# Side-chain changes in a minibinder against a Bdellovibrio divalent cation tolerance protein

The target was the divalent cation tolerance protein from Bdellovibrio.

Target sequence: MILFYIPCPDKTSAQSIARTLLEEKLVGCANIIPGMESMYWWEGKLETSSEHILILKALNTPDAQSRITKRVEELHPYDVPCVMTLPVLGINPAFKNWLEESQR

Starting binder sequence: GQYSDEFLEALSRRLAILMRETQAEAKYLIEAQDLNNRSAAQAEREGSAGALVAAPEYRARARAIKKEIKRLYRILRRYRHNRRRAQDELAAQQ

Here is the predicted structure of the unmutated complex.
């Protein structure tokens, strides 16, 4: 199993990405977490924005990381989106089996 | 400051309206992009001769829509920045 961490500008973009990847069977589960406050430098000023965190849960098959990253980049509305991959140290067997069924 | 409170308040309201309109247009385009990607996926699963012609066309439409979505989000970021500046200046004058 592998996780993806993807800040999105709003609920609409997060939902669109999640739905597409679920329908295409690239991921088995998606969580959307509102209320992320992002801070960054933009045009010489410190900007603050309210964003959403998209979490994708997928089977760690060969090329899963590159395939899912590429697909998210194709769908994401930012010029340079953040798509970070996080390793999963362990997962309860029942949920892993459910995830396998969901991606089939 | 160089701009009256009345001007800054009007600018902030105008930018809020432009932001809402831009967000609504982006939502419409995201839905259109989703439809084209879904249509492409369906055609690819079917695999008929007609589907092999149609699927690339749906994918091309989705890519073209994405370019417009990115443009709208760049504009939205500009509006948000300018509105914050107006609000900060108004607060500093009060």
């Amino acid at each position: 199993m592998i996780l993806f961490y993807i800040p999105c500008p709003d609920k609409t973009s997060a939902q669109s990405i999640a739905r597409t990847l679920l329908e295409e069977k690239l991921v088995g589960c998606a969580n959307i977490i509102p209320g992320m406050e992002s801070m960054y430098w933009w045009e010489g000023k410190l900007e603050t924005s309210s964003e959403h965190i998209l979490i994708l849960k997928a089977l760690n098959t060969p090329d899963a990381q590159s395939r899912i990253t590429k697909r998210v980049e194709e769908l994401h509305p930012y010029d340079v989106p953040c798509v970070m991959t996080l390793p999963v140290l362990g997962i309860n067997p029942a949920f892993k089996n459910w995830l396998e069924e969901s991606q089939r | 400051g160089q701009y009256s409170d009345e001007f800054l308040e009007a600018l902030s309201r105008r930018l809020a309206i432009l932001m809402r309109e831009t967000q609504a247009e982006a939502k419409y385009l995201i839905e259109a992009q989703d439809l084209n990607n879904r249509s492409a996926a369906q055609a690819e699963r079917e695999g008929s001769a007609g589907a092999l012609v149609a699927a690339p066309e749906y994918r091309a439409r989705a890519r073209a829509i994405k370019k417009e979505i990115k443009r709208l989000y760049r504009i939205l970021r500009r509006y948000r920045h300018n509105r914050r500046r107006a609000q900060d200046e108004l607060a500093a004058q009060q």

All structures and binding outcomes described here were predicted by computation rather than measured.

## 1. I30K+R74Y

In the starting binder, Ile30 on helix 1 rested against target Thr12, and Arg74 on helix 2 formed a salt bridge with target Asp79. Carrying I30K+R74Y, the binder was predicted to be far weaker than its parent. No reliable pose emerged, so the damage could not be traced to either mutation. The starting design remained the parent.

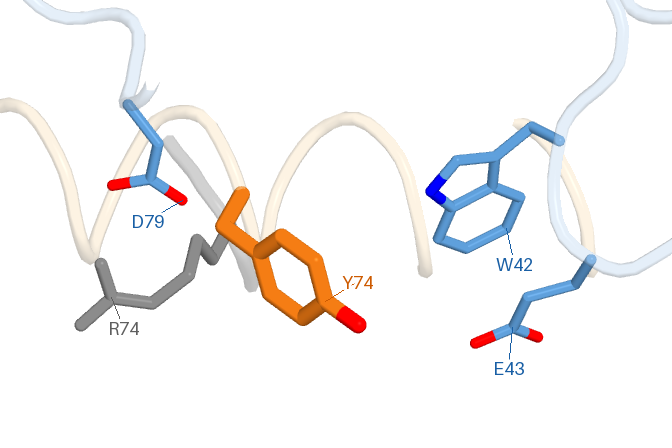
R74Y, laid onto the parent's pose near target Trp42, Glu43 and Asp79, with the old side chain gray, the new one orange and target residues blue. Here and below, any dashes link polar atoms that lie close in one sampled model; the discussion ignores those that don't recur across predictions.

## 2. A41L

Ala41, on the binder's first helix, had no lasting contact with the target. The sequence containing A41L was predicted to bind far more tightly and became the parent. Leucine lay against target Glu23 and Glu24, while binder Arg45 gained a hydrogen bond to the Glu23 backbone. Glutamate has a nonpolar stem beneath its charge, and leucine probably covered surface there that alanine could not reach.

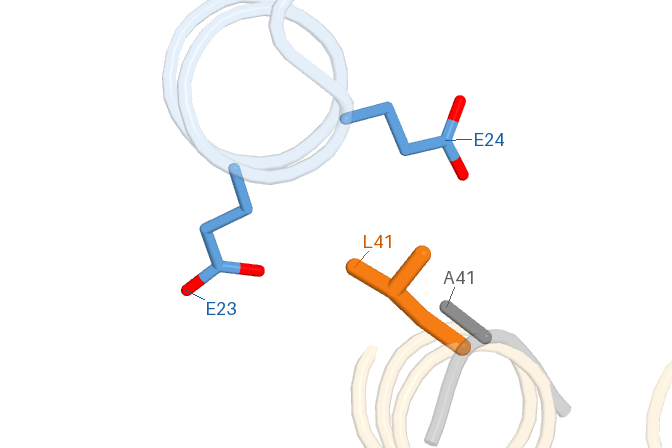
A41L beside target Glu23 and Glu24.

## 3. I30S+R77M

The parent's Ile30 touched target Thr12 and Ser13, and its Arg77 lay against target Trp42. Were the binder to take on I30S+R77M, the expected result would be a large loss of binding. The complex could not be modelled with confidence. Serine may have been too small and polar to replace isoleucine, although the methionine could also have been responsible.

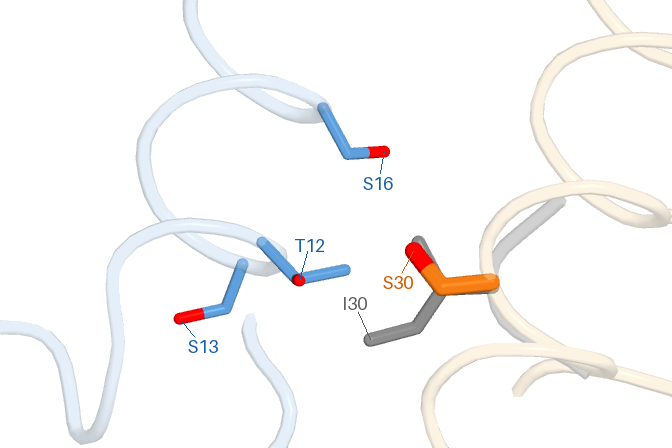
I30S near target Thr12, Ser13 and Ser16.

## 4. Q33F+Y73A

Binder Gln33 only grazed target Ser16, Glu74 and Leu75. Binder Tyr73 nestled against target Pro9, Asp10 and Pro77, hydrogen-bonding to the aspartate. With Q33F+Y73A, predicted binding was far weaker than the parent's, and the pose was uncertain. Aromatic rings sit well against proline, so losing the tyrosine was a plausible cause, though inseparable from adding the phenylalanine.

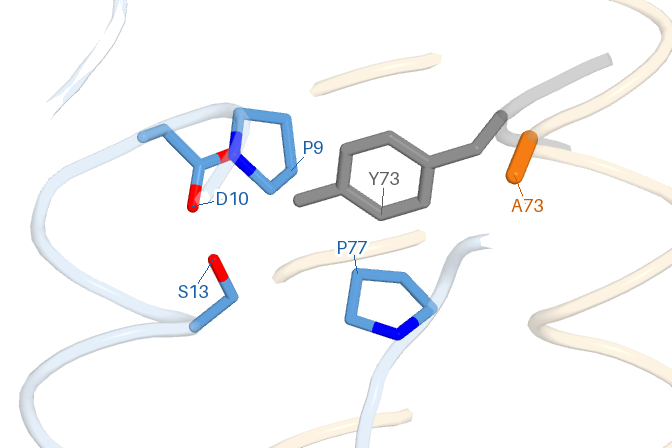
Y73A among target Pro9, Asp10, Ser13 and Pro77.

## 5. Q33R

This mutation changed only the binder's lightly engaged Gln33. The sequence containing Q33R bound more tightly in the prediction and became the parent. Arginine hydrogen-bonded to target Ser16 and the backbone of target Leu75, and also leaned against that leucine. Its length and multiple donors probably let it bridge two target helices, outweighing losses elsewhere that included binder Arg38's salt bridge to target Glu23.

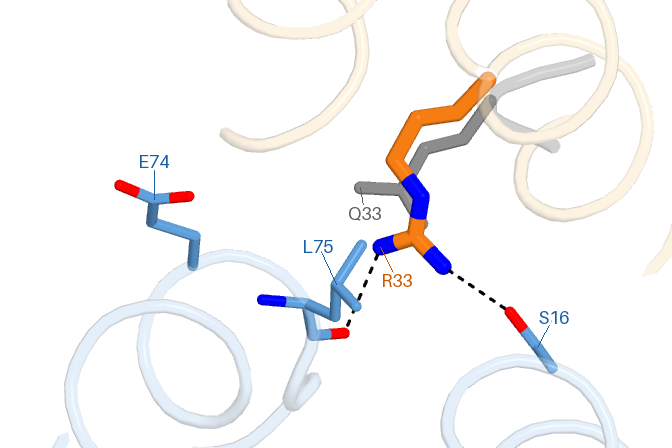
Q33R with target Ser16, Glu74 and Leu75.

## 6. R85E

Binder Arg85 lay against target Lys45, placing like charges together. Were the binder to adopt R85E, little change in binding would be expected. Glutamate did form a salt bridge with the lysine, but at this end of the interface, water may have screened attraction and repulsion alike. The parent was kept.

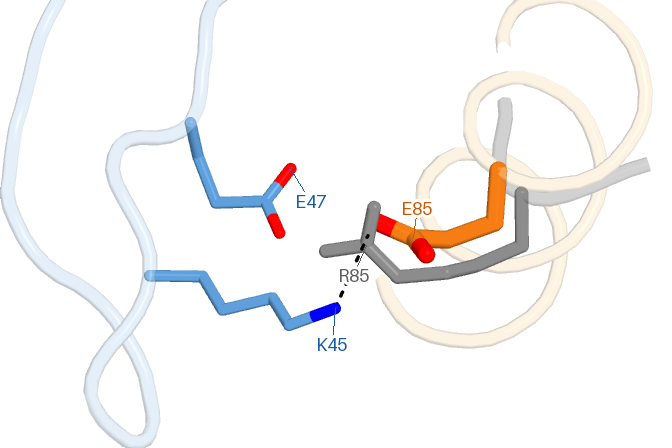
R85E near target Lys45 and Glu47.

## 7. K66R

Lys66, on the binder's second helix, leaned on target Glu74. Carrying K66R, the binder was predicted to be about as strong as the parent. Arginine preserved that contact and added a hydrogen bond to the Glu74 backbone, perhaps only repaying the cost of ordering a long side chain. It was not carried forward.

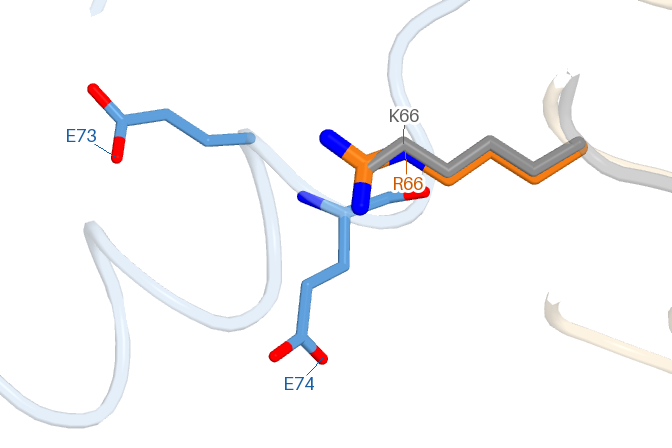
K66R beside target Glu73 and Glu74.

## 8. R33T

The parent's Arg33 linked target Ser16 and Leu75. The sequence containing R33T was computed to bind more loosely. Threonine made no persistent contact, and new polar contacts elsewhere did not compensate. Like the original glutamine, it was probably too short to span the gap.

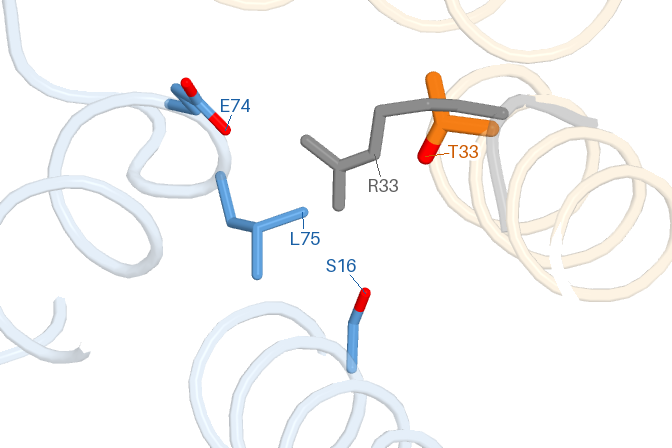
R33T with target Ser16, Glu74 and Leu75.

## 9. I69V

Binder Ile69 sat against target Pro77. Trimming it by I69V would be expected to leave binding essentially unchanged. Valine still reached the proline, suggesting that isoleucine's extra carbon contributed little. The parent retained isoleucine.

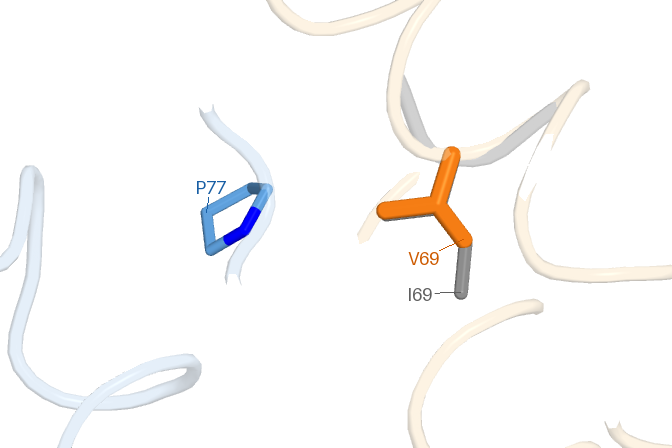
I69V next to target Pro77.

## 10. K27D

Binder Lys27 rested on target Thr12. Carrying K27D, the binder was predicted to be much like the parent, which stayed in place. Aspartate touched and hydrogen-bonded to the threonine, and binder Gln23 gained a hydrogen bond to target Asp10. The uncharged threonine apparently tolerated a neighbour of either charge.

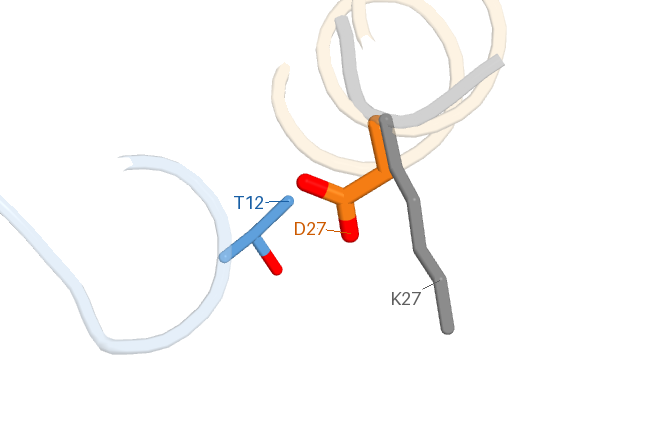
K27D next to target Thr12.

## 11. D34Y+R45E

The binder's Asp34 hydrogen-bonded to target Ser16, and its Arg45 to the backbone of target Glu23. The sequence containing D34Y+R45E was predicted to bind more loosely. Tyrosine lay against target Arg19 and Glu23, bonding to the latter, but binder Glu45 found no stable partner and binder Arg33 lost its bond to Ser16. Disruption around that serine, an acid placed near target glutamates, or both could have accounted for the loss.

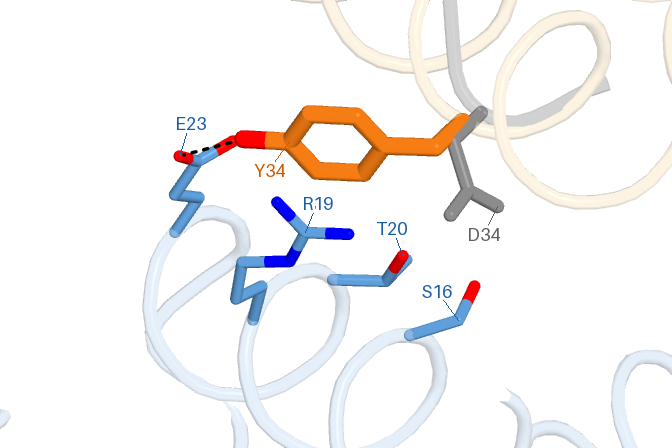
D34Y among target Ser16, Arg19, Thr20 and Glu23.

## 12. R80A+R85E

Binder Arg80 just brushed target Ser49, while binder Arg85 still adjoined target Lys45. Were the binder to take on R80A+R85E, the predicted result would be no real change in binding. Alanine stood clear of the target, and glutamate again paired with the lysine. Since R85E alone had been neutral, Arg80 seemed dispensable in this setting. Neither mutation was kept.

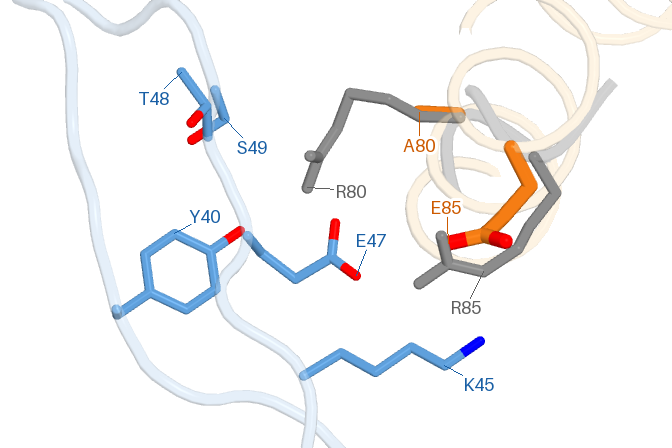
R80A+R85E with target Tyr40, Lys45, Glu47, Thr48 and Ser49.

## 13. K27D+K66N

The two binder lysines, Lys27 and Lys66, contacted target Thr12 and Glu74, respectively. Carrying K27D+K66N, the binder was predicted to be stronger and became the parent. Its Asp27 scarcely reached Thr12, and its Asn66 hydrogen-bonded to the Glu74 backbone. Binder Lys70 gained bonds to the backbones of target Glu73 and His76, and binder Gln23 to target Asp10.

K27D alone had been neutral, which pointed to K66N or the combination. Arginine at position 66 had also bonded to the Glu74 backbone without benefit, so the smaller, neutral asparagine may have helped by letting Lys70 settle in.

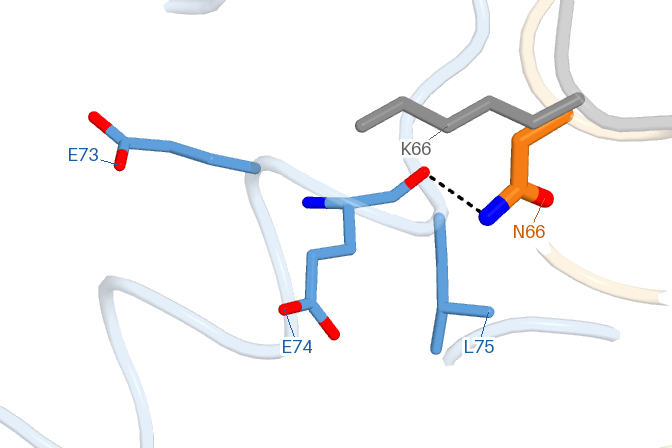
K66N beside target Glu73, Glu74 and Leu75.

## 14. I30A+R45K

In the new parent, Ile30 covered target Thr12 and Arg45 held the backbone of target Glu23. The sequence containing I30A+R45K was modelled as binding far more loosely. Neither replacement kept a steady contact, and binder Gln23, Arg33 and Lys70 lost hydrogen bonds. Shortening one or both side chains may have changed how the helices were seated.

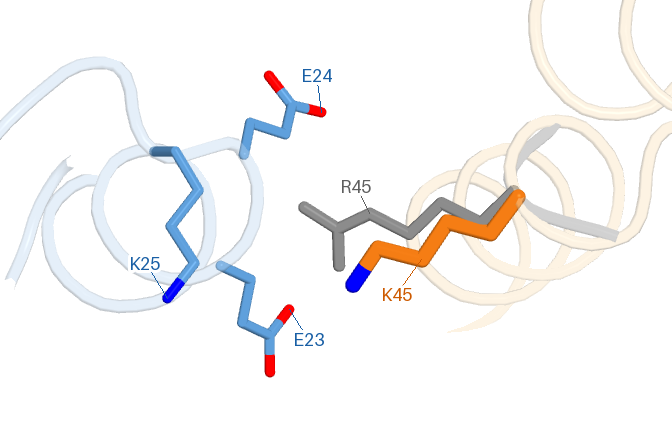
R45K near target Glu23, Glu24 and Lys25.

## 15. H81S

Binder His81 touched target Trp42, Lys45 and Glu47, hydrogen-bonding to the glutamate. Were the binder to adopt H81S, binding would be expected to stay about the same. Serine preserved the tryptophan contact and the hydrogen bond, suggesting that the ring's other contacts mattered little. The parent kept histidine.

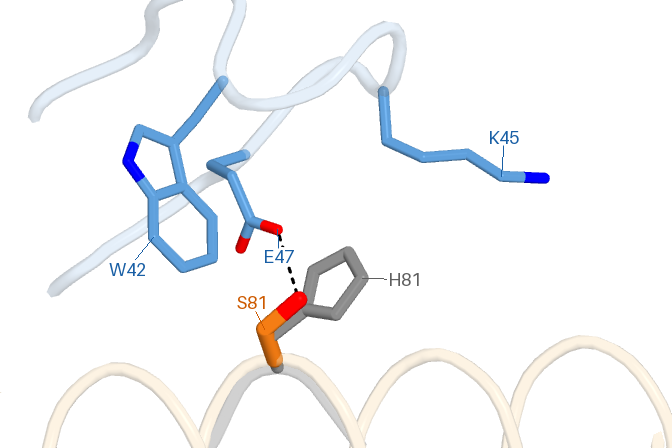
H81S with target Trp42, Lys45 and Glu47.

## 16. Q23R+K70G

Binder Gln23 hydrogen-bonded to target Asp10. Binder Lys70 lay along target Pro77 and bonded to the backbones of target Glu73, His76 and Tyr78. Carrying Q23R+K70G, the binder was predicted to be far weaker than the parent. Arginine made a salt bridge with Asp10, but glycine lost the backbone bonds and hardly reached Pro77, which also lost contact with binder Ile69. Glycine, a poor helix former as well, seemed the likelier cause, though it was not tested alone.

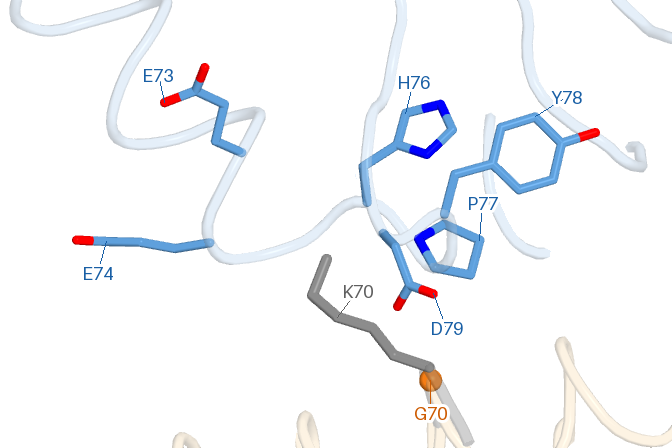
K70G facing target Glu73, His76, Pro77 and Tyr78.

## 17. K70M+Y73I

Binder Lys70 and Tyr73 both touched target Pro77, and each supplied hydrogen bonds nearby. The sequence containing K70M+Y73I was predicted to bind far more loosely. There was no trustworthy pose to inspect, but neither new side chain could donate those bonds, so hydrophobic bulk alone was probably insufficient here.

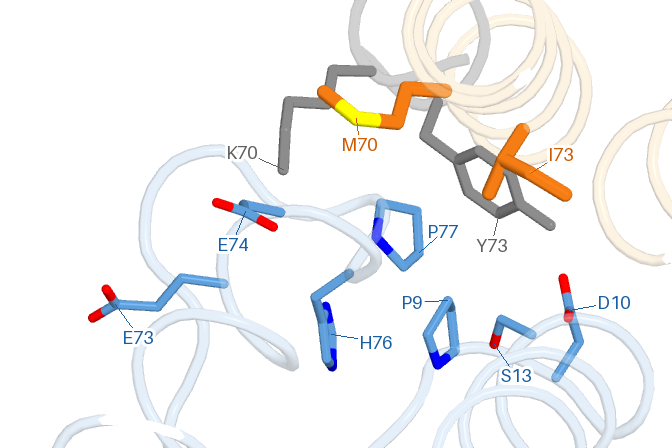
K70M+Y73I near target Pro9, Asp10, Glu73, His76 and Pro77.

## 18. D34R+R80Y

The binder's Asp34 and Arg80 hydrogen-bonded to target Ser16 and Tyr40, respectively. Were the binder to take on D34R+R80Y, a loss of binding would be expected. The new arginine merely skimmed target Glu23, while tyrosine touched target Ser49 and bonded to the backbone of target Thr48. Losing the Ser16 bond may have mattered, as in the D34Y mutant, but binder His81 also rearranged, leaving the cause unresolved.

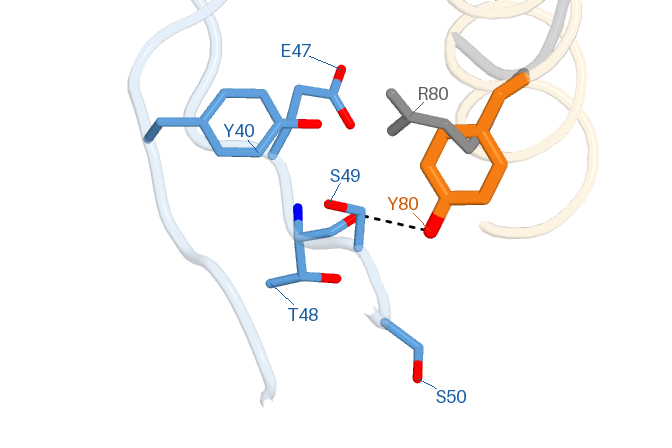
R80Y among target Tyr40, Glu47, Thr48 and Ser49.

## The final design and what the target favored

The best design carried K27D+Q33R+A41L+K66N and was predicted, with a confident interface, to bind far better than the start.

Final binder sequence: GQYSDEFLEALSRRLAILMRETQAEADYLIEARDLNNRSALQAEREGSAGALVAAPEYRARARAINKEIKRLYRILRRYRHNRRRAQDELAAQQ

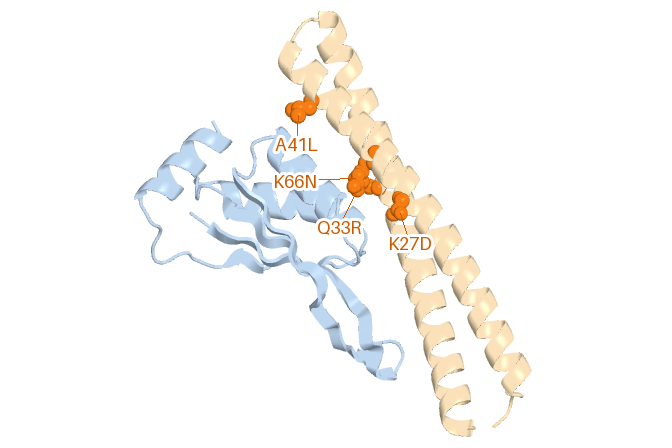
The final complex, with the target pale blue, the binder pale orange and side chains that differ from the start as orange spheres.

On the binder's first helix, the predictions favored leucine at 41 against target Glu23 and Glu24, and arginine at 33 bridging target Ser16 and Leu75. Single mutations supported both. They also favored keeping the binder's hydrophobic Ile30 on target Thr12, Asp34 bonded to target Ser16, and Arg45 bonded to the target backbone, although that evidence came only from double mutants.

On the second helix, they favored a small, neutral asparagine at 66, tested only alongside binder Asp27. Double mutants further suggested keeping binder Lys70 as a donor to the backbone around target Pro77, and binder Tyr73 as a hydrogen-bonding ring against target Pro9, Asp10 and Pro77. The roles of binder Arg74 and Arg77 remained uncertain, since each changed only together with Ile30.

Binder positions 27, 69, 80, 81 and 85 each tolerated a substitution, and an added salt bridge at 85 brought no predicted gain. The changes to avoid were shortening the binder's Arg33 and, less certainly, shrinking or charging Ile30, putting bulky residues at 34, or removing the hydrogen bonds made from 45, 70 and 73.